Designing a nanobody against a phage baseplate plug protein

The target is a phage baseplate plug family protein from Parasutterella, and the sequence used may be a single domain of it.

Target sequence: MKTYEIPLNSFAEEFNVEIQGVNYLLRTKWNEPLQEWTLDIGRSENDWLIRNLALVAGENLLQQYEHLKLGFGLIVVTDGDEKADPTETNLGTDSHLIVVTND

Starting nanobody: EVQLVESGGGLVQPGGSLRLSCAASGRTFDKYRMGWFRQAPGKGRELVASISEDGGLKYYPDSVEGRFTISRDNAKRMVYLQMNSLRAEDTAVYYCAAYEAYYYYGGLSYWGQGTQVTVSS

Predicted structure:
């Protein structure tokens, strides 16, 4: 098992990440009503696989998406308190998005 | 302690390509995440690409619009940045950086002295 950190910022952004040779387009947004960060995962601007995935601490965020066969999981880990969800201002600094792979 | 030396900068016309190299010295190069940053006059440093310790994850901000590719060769202790379709706004000093922790901006990091890239007709 290997882990990688996806660098994030505490503002809405869109960026590319290549995970084990496969390119993904990622987009983060702050959901003001729910007070949470969300993540969209796609192959391109016209091919979004997952929308509005809540970035919350705990178990693998992609557990119910195994049918997509992405080959990795995602977890959120917060410095000092692993169970704390990201706040509006600490995404990418104290709260980290971690890719988990089998190799 | 890691020492980093960038090379490969220069003058290039718009639409051209450059390949930057970063030579690393010191122990445990393969334990560092590596990144390329750039800084234009009067602006802060901007991350333009990063690569995990074993190359399994690469990151590119939207600002480079798929034009840059980062790679590493751990046996040779080298990191590369291939820059294609260069534009005037890519003009900057480019820095190679190494990180010991998950956090890019608040943790211990090592920086090279930079290499100038100028895109001008």
């Amino acid at each position: 098992m290997k882990t990688y950190e996806i660098p994030l910022n505490s503002f809405a952004e869109e960026f590319n990440v290549e995970i084990q040779g496969v390119n993904y387009l990622l987009r983060t947004k702050w959901n003001e009503p729910l007070q949470e960060w969300t993540l969209d995962i796609g192959r391109s601007e016209n091919d979004w696989l997952i929308r509005n995935l809540a970035l919350v601490a705990g178990e693998n965020l992609l557990q119910q998406y195994e049918h997509l066969k992405l080959g990795f999981g995602l977890i959120v880990v917060t410095d000092g308190d692993e169970k704390a969800d990201p706040t509006e201002t600490n995404l990418g600094t104290d709260s980290h998005l971690i890719v988990v792979t089998n190799d | 302690e890691v020492q980093l030396v960038e090379s490969g900068g220069g003058l290039v016309q718009p639409g051209g390509s450059l390949r930057l190299s970063c030579a690393a010295s010191g122990r445990t190069f393969d334990k560092y995440r590596m990144g390329w940053f750039r800084q234009a006059p009067g602006k802060g440093r901007e991350l333009v690409a990063s690569i995990s310790e074993d190359g399994g994850l690469k990151y590119y901000p939207d600002s480079v619009e798929g034009r840059f590719t980062i790679s590493r060769d751990n046996a040779k202790r080298m990191v590369y940045l291939q820059m294609n379709s260069l534009r005037a706004e890519d003009t900057a000093v480019y820095y190679c950086a190494a990180y010991e922790a998950y956090y890019y901006y608040g943790g211990l990091s090592y920086w090279g002295q930079g290499t100038q890239v100028t895109v001008s007709s």

The site consists mainly of strands near the target's N-terminus, from Lys2 to Gln20, together with a later stretch around His96 and Val99. The nanobody meets it chiefly through CDR2. Binder Gly56, Lys58 and framework Tyr60 form backbone hydrogen bonds with target Gln20, Glu18 and Asn16 respectively, much as neighboring strands do in a sheet. Numbering is sequential along each chain and follows no antibody scheme.

Nothing here is measured: all structures and effects are computed predictions. Each trial mutates the working design, the best binder so far.

1. Y105R replaces a CDR3 tyrosine that only grazes target Asn9. The substitution is predicted to enhance affinity and enters the working design. Arg105 finds no lasting partner, and binder Leu57 loses contact with target Val99, so the contacts do not explain the gain.

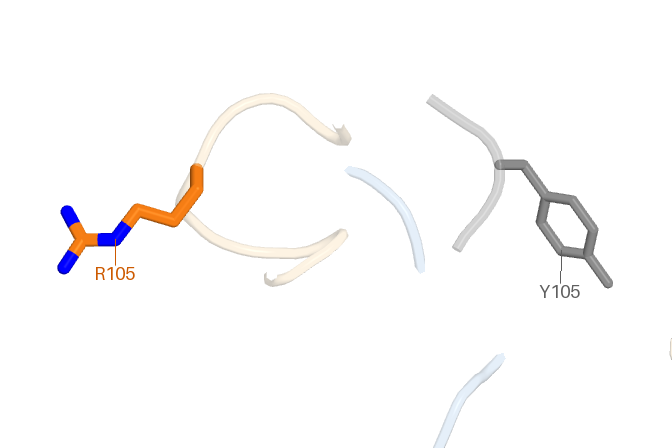
Y105R on superimposed binders, with the old side chain gray and the new orange; target residues, blue in these close-ups, are too distant to appear. These views use one predicted model apiece and draw its polar contacts as dashes; the text counts only contacts that most of the models share.

2. L57G/K58L/Y59F alters CDR2, where Leu57 packs against target Tyr4, Lys58 forms a salt bridge with Glu18, and Tyr59 rests on Pro7, Phe15 and Val17. Should it be adopted, the target is expected to be held far more weakly. No reliable binding pose emerges. Losing a hydrophobic side chain, a charge and a hydroxyl together may be too much.

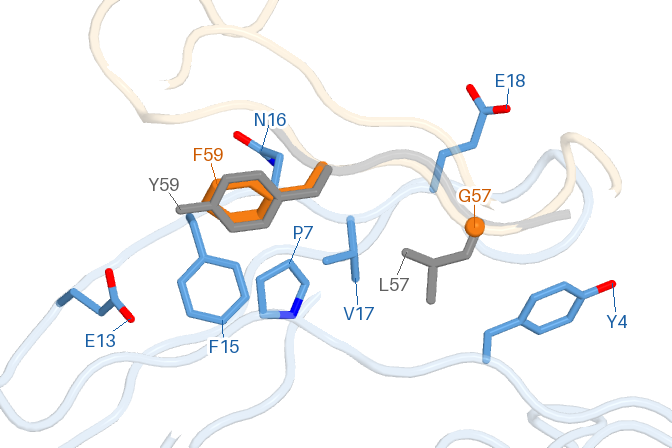
L57G and Y59F overlaid near target Tyr4, Pro7, Phe15 and Val17.

3. A101R/Y102G/Y103I changes CDR3. Of the three old residues, only Tyr103 holds steady contacts, with target Glu5 and His96. With the working design as the baseline, the change lowers predicted affinity. Arg101 finds no partner, while Gly102 and Ile103 merely brush Glu5. Losing the ring's broad packing surface at 103 is a plausible cause.

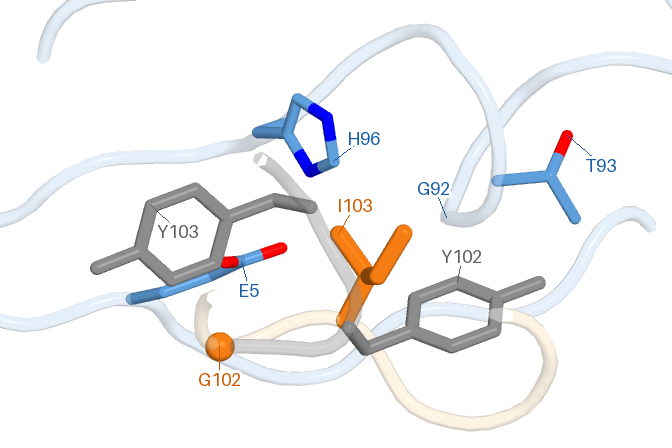
Y102G and Y103I beside target Glu5 and His96.

4. D54I/L57N/Y103R replaces CDR2 Asp54, which forms a salt bridge with target Lys2 and a hydrogen bond with Tyr4. It also removes Leu57 from Tyr4 and Tyr103 from Glu5 and His96. Swap it in and the modelled binder ends up much weaker. Its placement becomes uncertain, perhaps because a greasy residue takes over a polar role and polar residues take over packing roles.

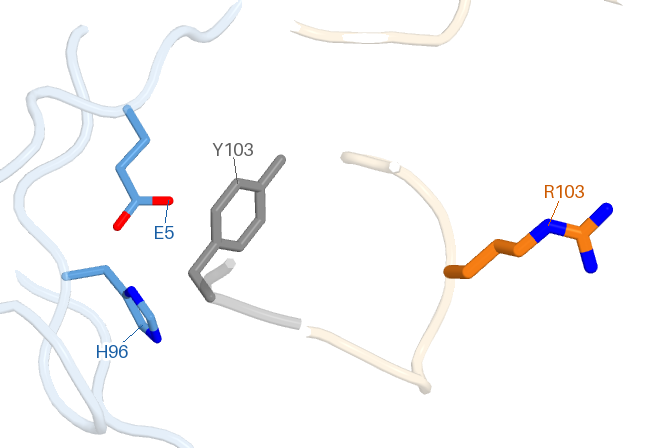
Y103R overlaid near target Glu5 and His96.

5. R33H/Y59I/Y102L changes CDR1 Arg33, now just touching target Glu5, Tyr59 on Pro7, Phe15 and Val17, and the unengaged Tyr102. The substitutions sharply reduce predicted affinity. His33 has no steady partner, Leu102 grazes Glu5, and binder Asp62 and Glu65 gain contacts with target Asn16. Ile59 keeps all of the tyrosine's partners, so contacts alone hardly account for the loss.

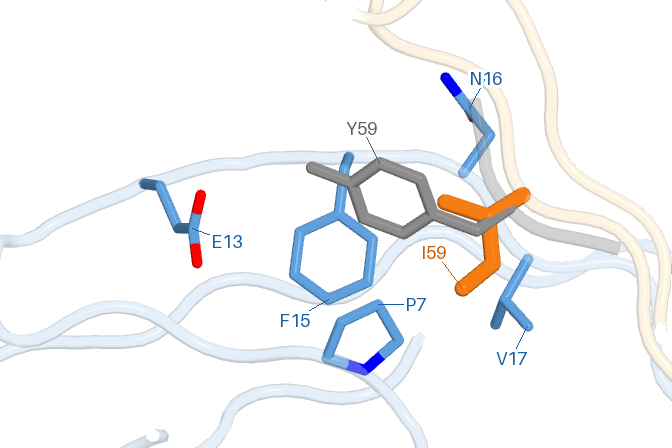
Y59I against target Pro7, Phe15 and Val17.

6. S50R/L57I/Y59F alters Ser50, which skims target Pro7, along with Leu57 on Tyr4 and Tyr59 on the patch around Phe15. Should it be adopted, the predicted hold on the target is far weaker. The complex cannot be modelled with confidence. Arginine may crowd the space near Pro7, although either conservative mutation could also be responsible.

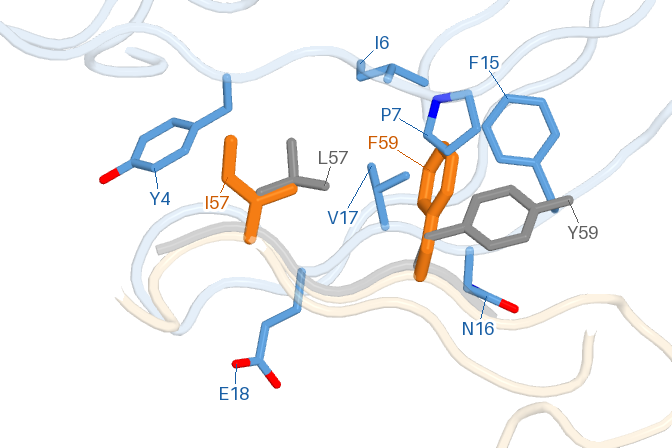
L57I and Y59F overlaid near target Tyr4, Pro7 and Phe15.

7. S52F/L57E/Y103L replaces Ser52 and Leu57, both against target Tyr4, and Tyr103, against Glu5 and His96. Relative to the working design, it lowers computed affinity greatly. No dependable pose is found. Phenylalanine may not fit where serine sits, and glutamate would put a charge on a hydrophobic surface.

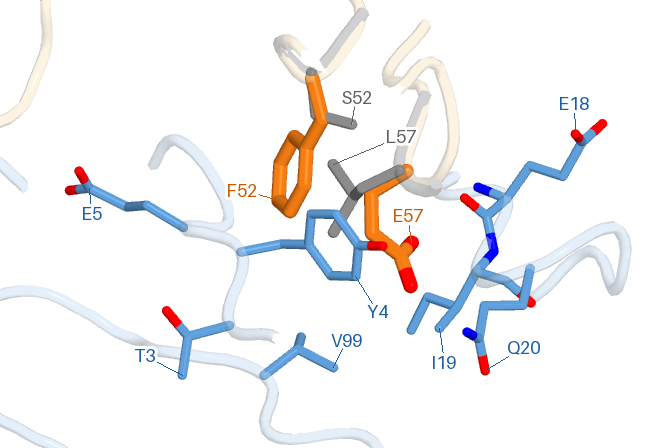
S52F and L57E overlaid near target Tyr4 and Val99.

8. K58H changes a lysine that meets target Glu18 through backbone pairing, packing and a salt bridge. Swap it in and the binder is predicted to end up far weaker. The pose is no longer well defined. Histidine is shorter and mostly uncharged, which suggests that the lysine's reach and charge matter beyond the backbone bond.

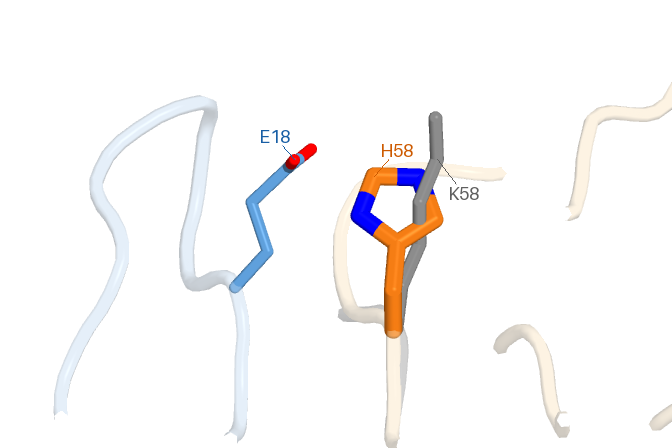
K58H overlaid beside target Glu18.

9. A101Q/Y102G/G106N changes three CDR3 residues without steady target contacts. The substitutions enhance predicted affinity and join Y105R in the working design. Gln101 stays unengaged, Gly102 brushes target Glu5, Asn106 brushes Asp79, and binder Leu57 regains Val99. Such light contacts suggest an indirect effect, perhaps on loop shape, and no single mutation can be credited. Y102G also appears in trial 3, so that loss may stem from its companions.

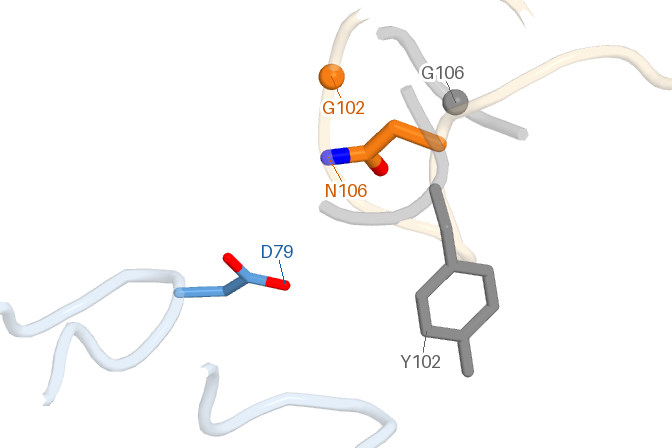
Y102G and G106N on superimposed binders, with target Asp79.

10. G56D/L57R/Y103L alters Gly56, backbone-bonded to target Gln20, Leu57, on Tyr4 and Val99, and Tyr103, on Glu5 and His96. Should it be adopted, the target is expected to be held much more loosely. No trustworthy pose results. The two new charges may disturb both the backbone pairing and the hydrophobic packing beside it.

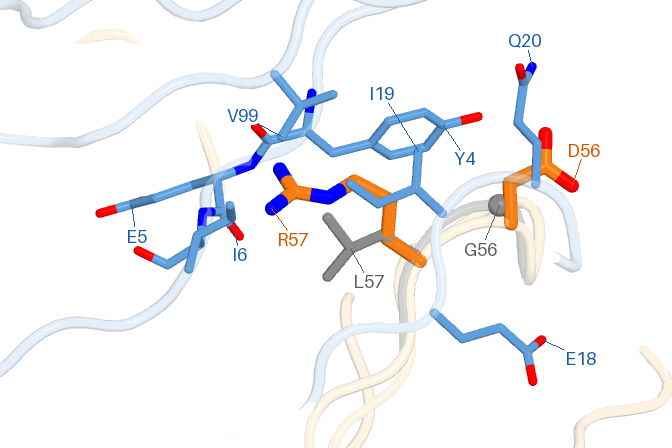
G56D and L57R overlaid near target Tyr4, Gln20 and Val99.

11. D54T replaces the aspartate that engages target Lys2 and Tyr4. Against the working design, it lowers predicted affinity steeply. The binder has no clear placement. Threonine can form hydrogen bonds but not a salt bridge, so the carboxylate is probably what this spot needs.

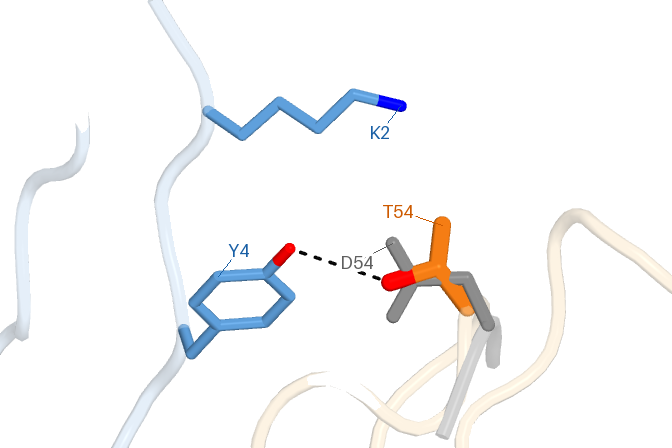
D54T beside target Lys2 and Tyr4.

12. G56N/Y59R/G102Q changes Gly56, paired with target Gln20, Tyr59, now on Pro7 and Phe15, and Gly102, just touching Glu5. Swap it in and the modelled binder ends up far weaker. Yet Asn56 keeps the backbone bond and adds a hydrogen bond to Tyr4, while Arg59 keeps the packing, hydrogen-bonds to the Pro7 backbone and forms a salt bridge with Glu13. Gln102 is unengaged, and binder Tyr103 loses target His96. The added polar contacts may not repay the cost of stripping water from these groups.

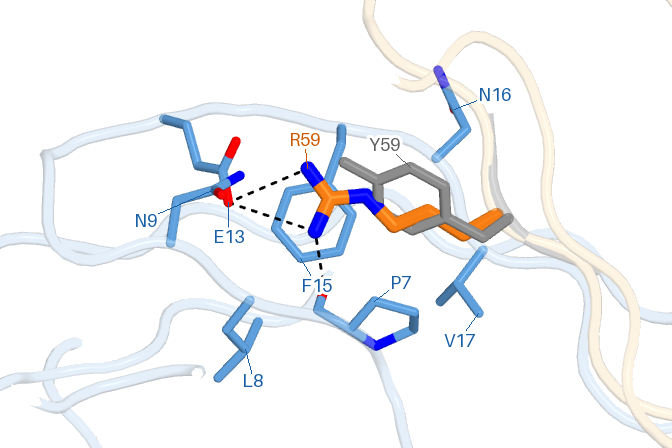
Y59R among target Pro7, Glu13 and Phe15.

13. Y104L replaces a CDR3 tyrosine that lightly touches target Glu5. The substitution reduces predicted affinity. Leu104 makes no lasting contact. So faint a lost contact explains little, and the ring may instead support the loop.

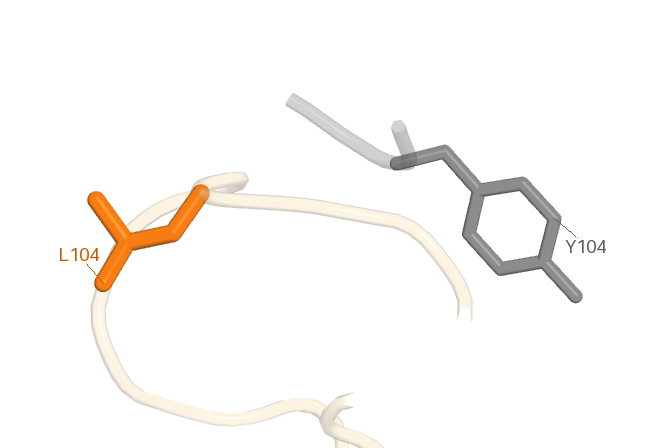
Y104L on superimposed binders, with no target residue near enough to draw.

14. Y59L changes the tyrosine lying on target Pro7 and Phe15. Should it be adopted, the computed hold on the target is far weaker. Leu59 touches both residues, and binder Asp62 gains a hydrogen bond to Asn16. However, binder Arg33 loses its salt bridge to Glu5, present in the current working design, while Leu57 loses Val99 and Tyr103 loses His96. Tyrosine's particular shape seems to seat the wider interface.

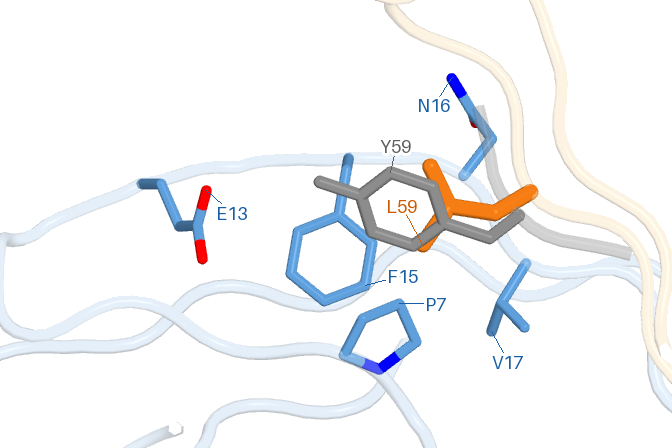
Y59L against target Pro7 and Phe15.

15. D54Q/Y59W/R105Y replaces Asp54, on target Lys2 and Tyr4, Tyr59, on Pro7 and Phe15, and Arg105, which now grazes Thr93. With the working design as the baseline, it lowers predicted affinity greatly. No convincing pose appears. Glutamine lacks the charge for Lys2, tryptophan may be too large, and the mutation from trial 1 is undone; any of these could contribute.

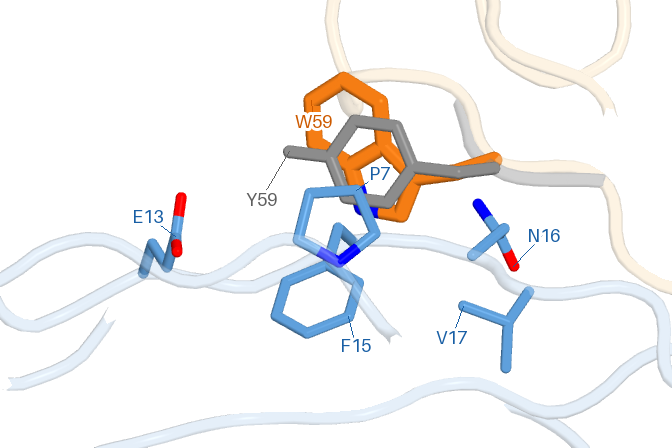
Y59W overlaid near target Pro7 and Phe15.

16. L57P changes the leucine packed against target Tyr4 and Val99. Swap it in and the binder is expected to end up much weaker. Modelling gives no settled pose. Proline has less reach and constrains the backbone, probably distorting the segment that pairs with target Glu18 and Gln20.

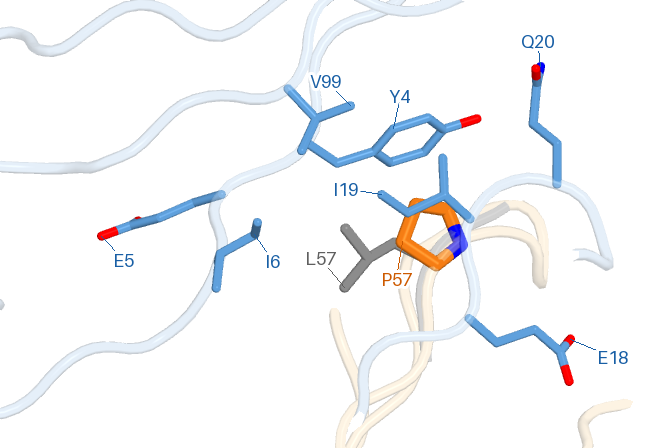
L57P overlaid near target Tyr4, Glu18, Gln20 and Val99.

17. Y59D/Y103F/R105S alters Tyr59, on target Pro7 and Phe15, Tyr103, on Glu5 and His96, and Arg105, at the edge of Thr93. The substitutions markedly reduce predicted affinity. The binding geometry is left unresolved. A short, charged aspartate on a hydrophobic patch is the likeliest cause, although it is not tested alone.

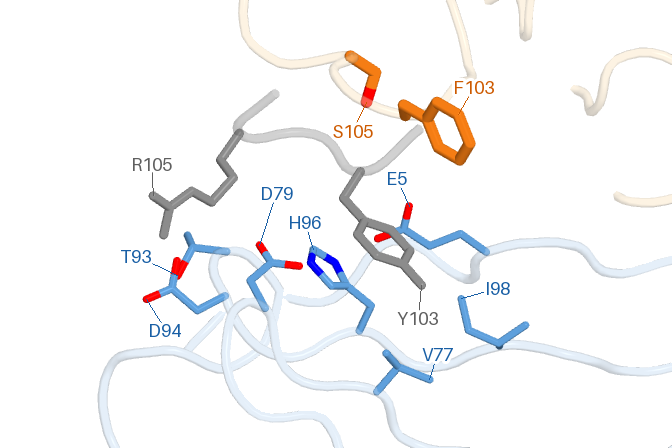
Y103F and R105S overlaid near target Glu5, Thr93 and His96.

The best design overall comes from trial 9 and carries A101Q/Y102G/Y105R/G106N. It is predicted to bind far better than the start, with a confidently modelled interface.

Final nanobody: EVQLVESGGGLVQPGGSLRLSCAASGRTFDKYRMGWFRQAPGKGRELVASISEDGGLKYYPDSVEGRFTISRDNAKRMVYLQMNSLRAEDTAVYYCAAYEQGYYRNGLSYWGQGTQVTVSS

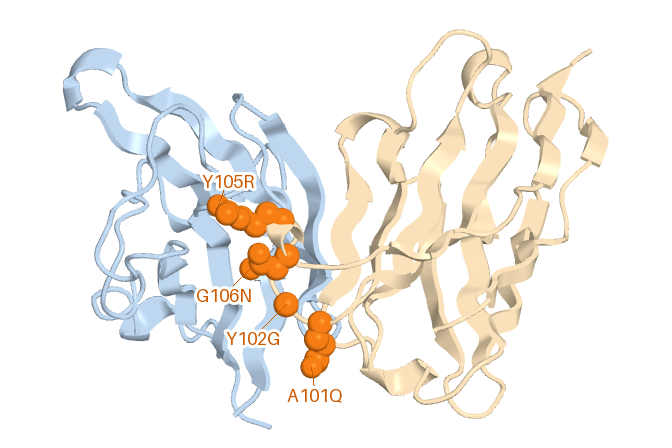
The final complex, with the target pale blue, the binder pale orange and the changed side chains as orange spheres.

For this target, the predictions favor an intact CDR2 and its backbone pairing with target Asn16, Glu18 and Gln20. The binder needs an acid at 54 for target Lys2 and Tyr4, leucine at 57 for Tyr4 and Val99, lysine at 58 for Glu18, and tyrosine at 59 for Pro7 and Phe15. Each of these has support from a single mutation. Binder Ser52 and Gly56 are also best left small, with Arg33 kept for target Glu5 and Tyr103 for Glu5 and His96, although these are only ever changed in combination.

The predicted gains come from CDR3 positions that hardly touch the target: arginine at 105, and glutamine, glycine and asparagine together at 101, 102 and 106. Light contact is no guarantee of freedom, since tyrosine is preferred to leucine at 104. Above all, the predictions argue against removing the charges at 54 and 58, putting proline at 57, or trading Tyr59 for another side chain, even one that touches the same target residues.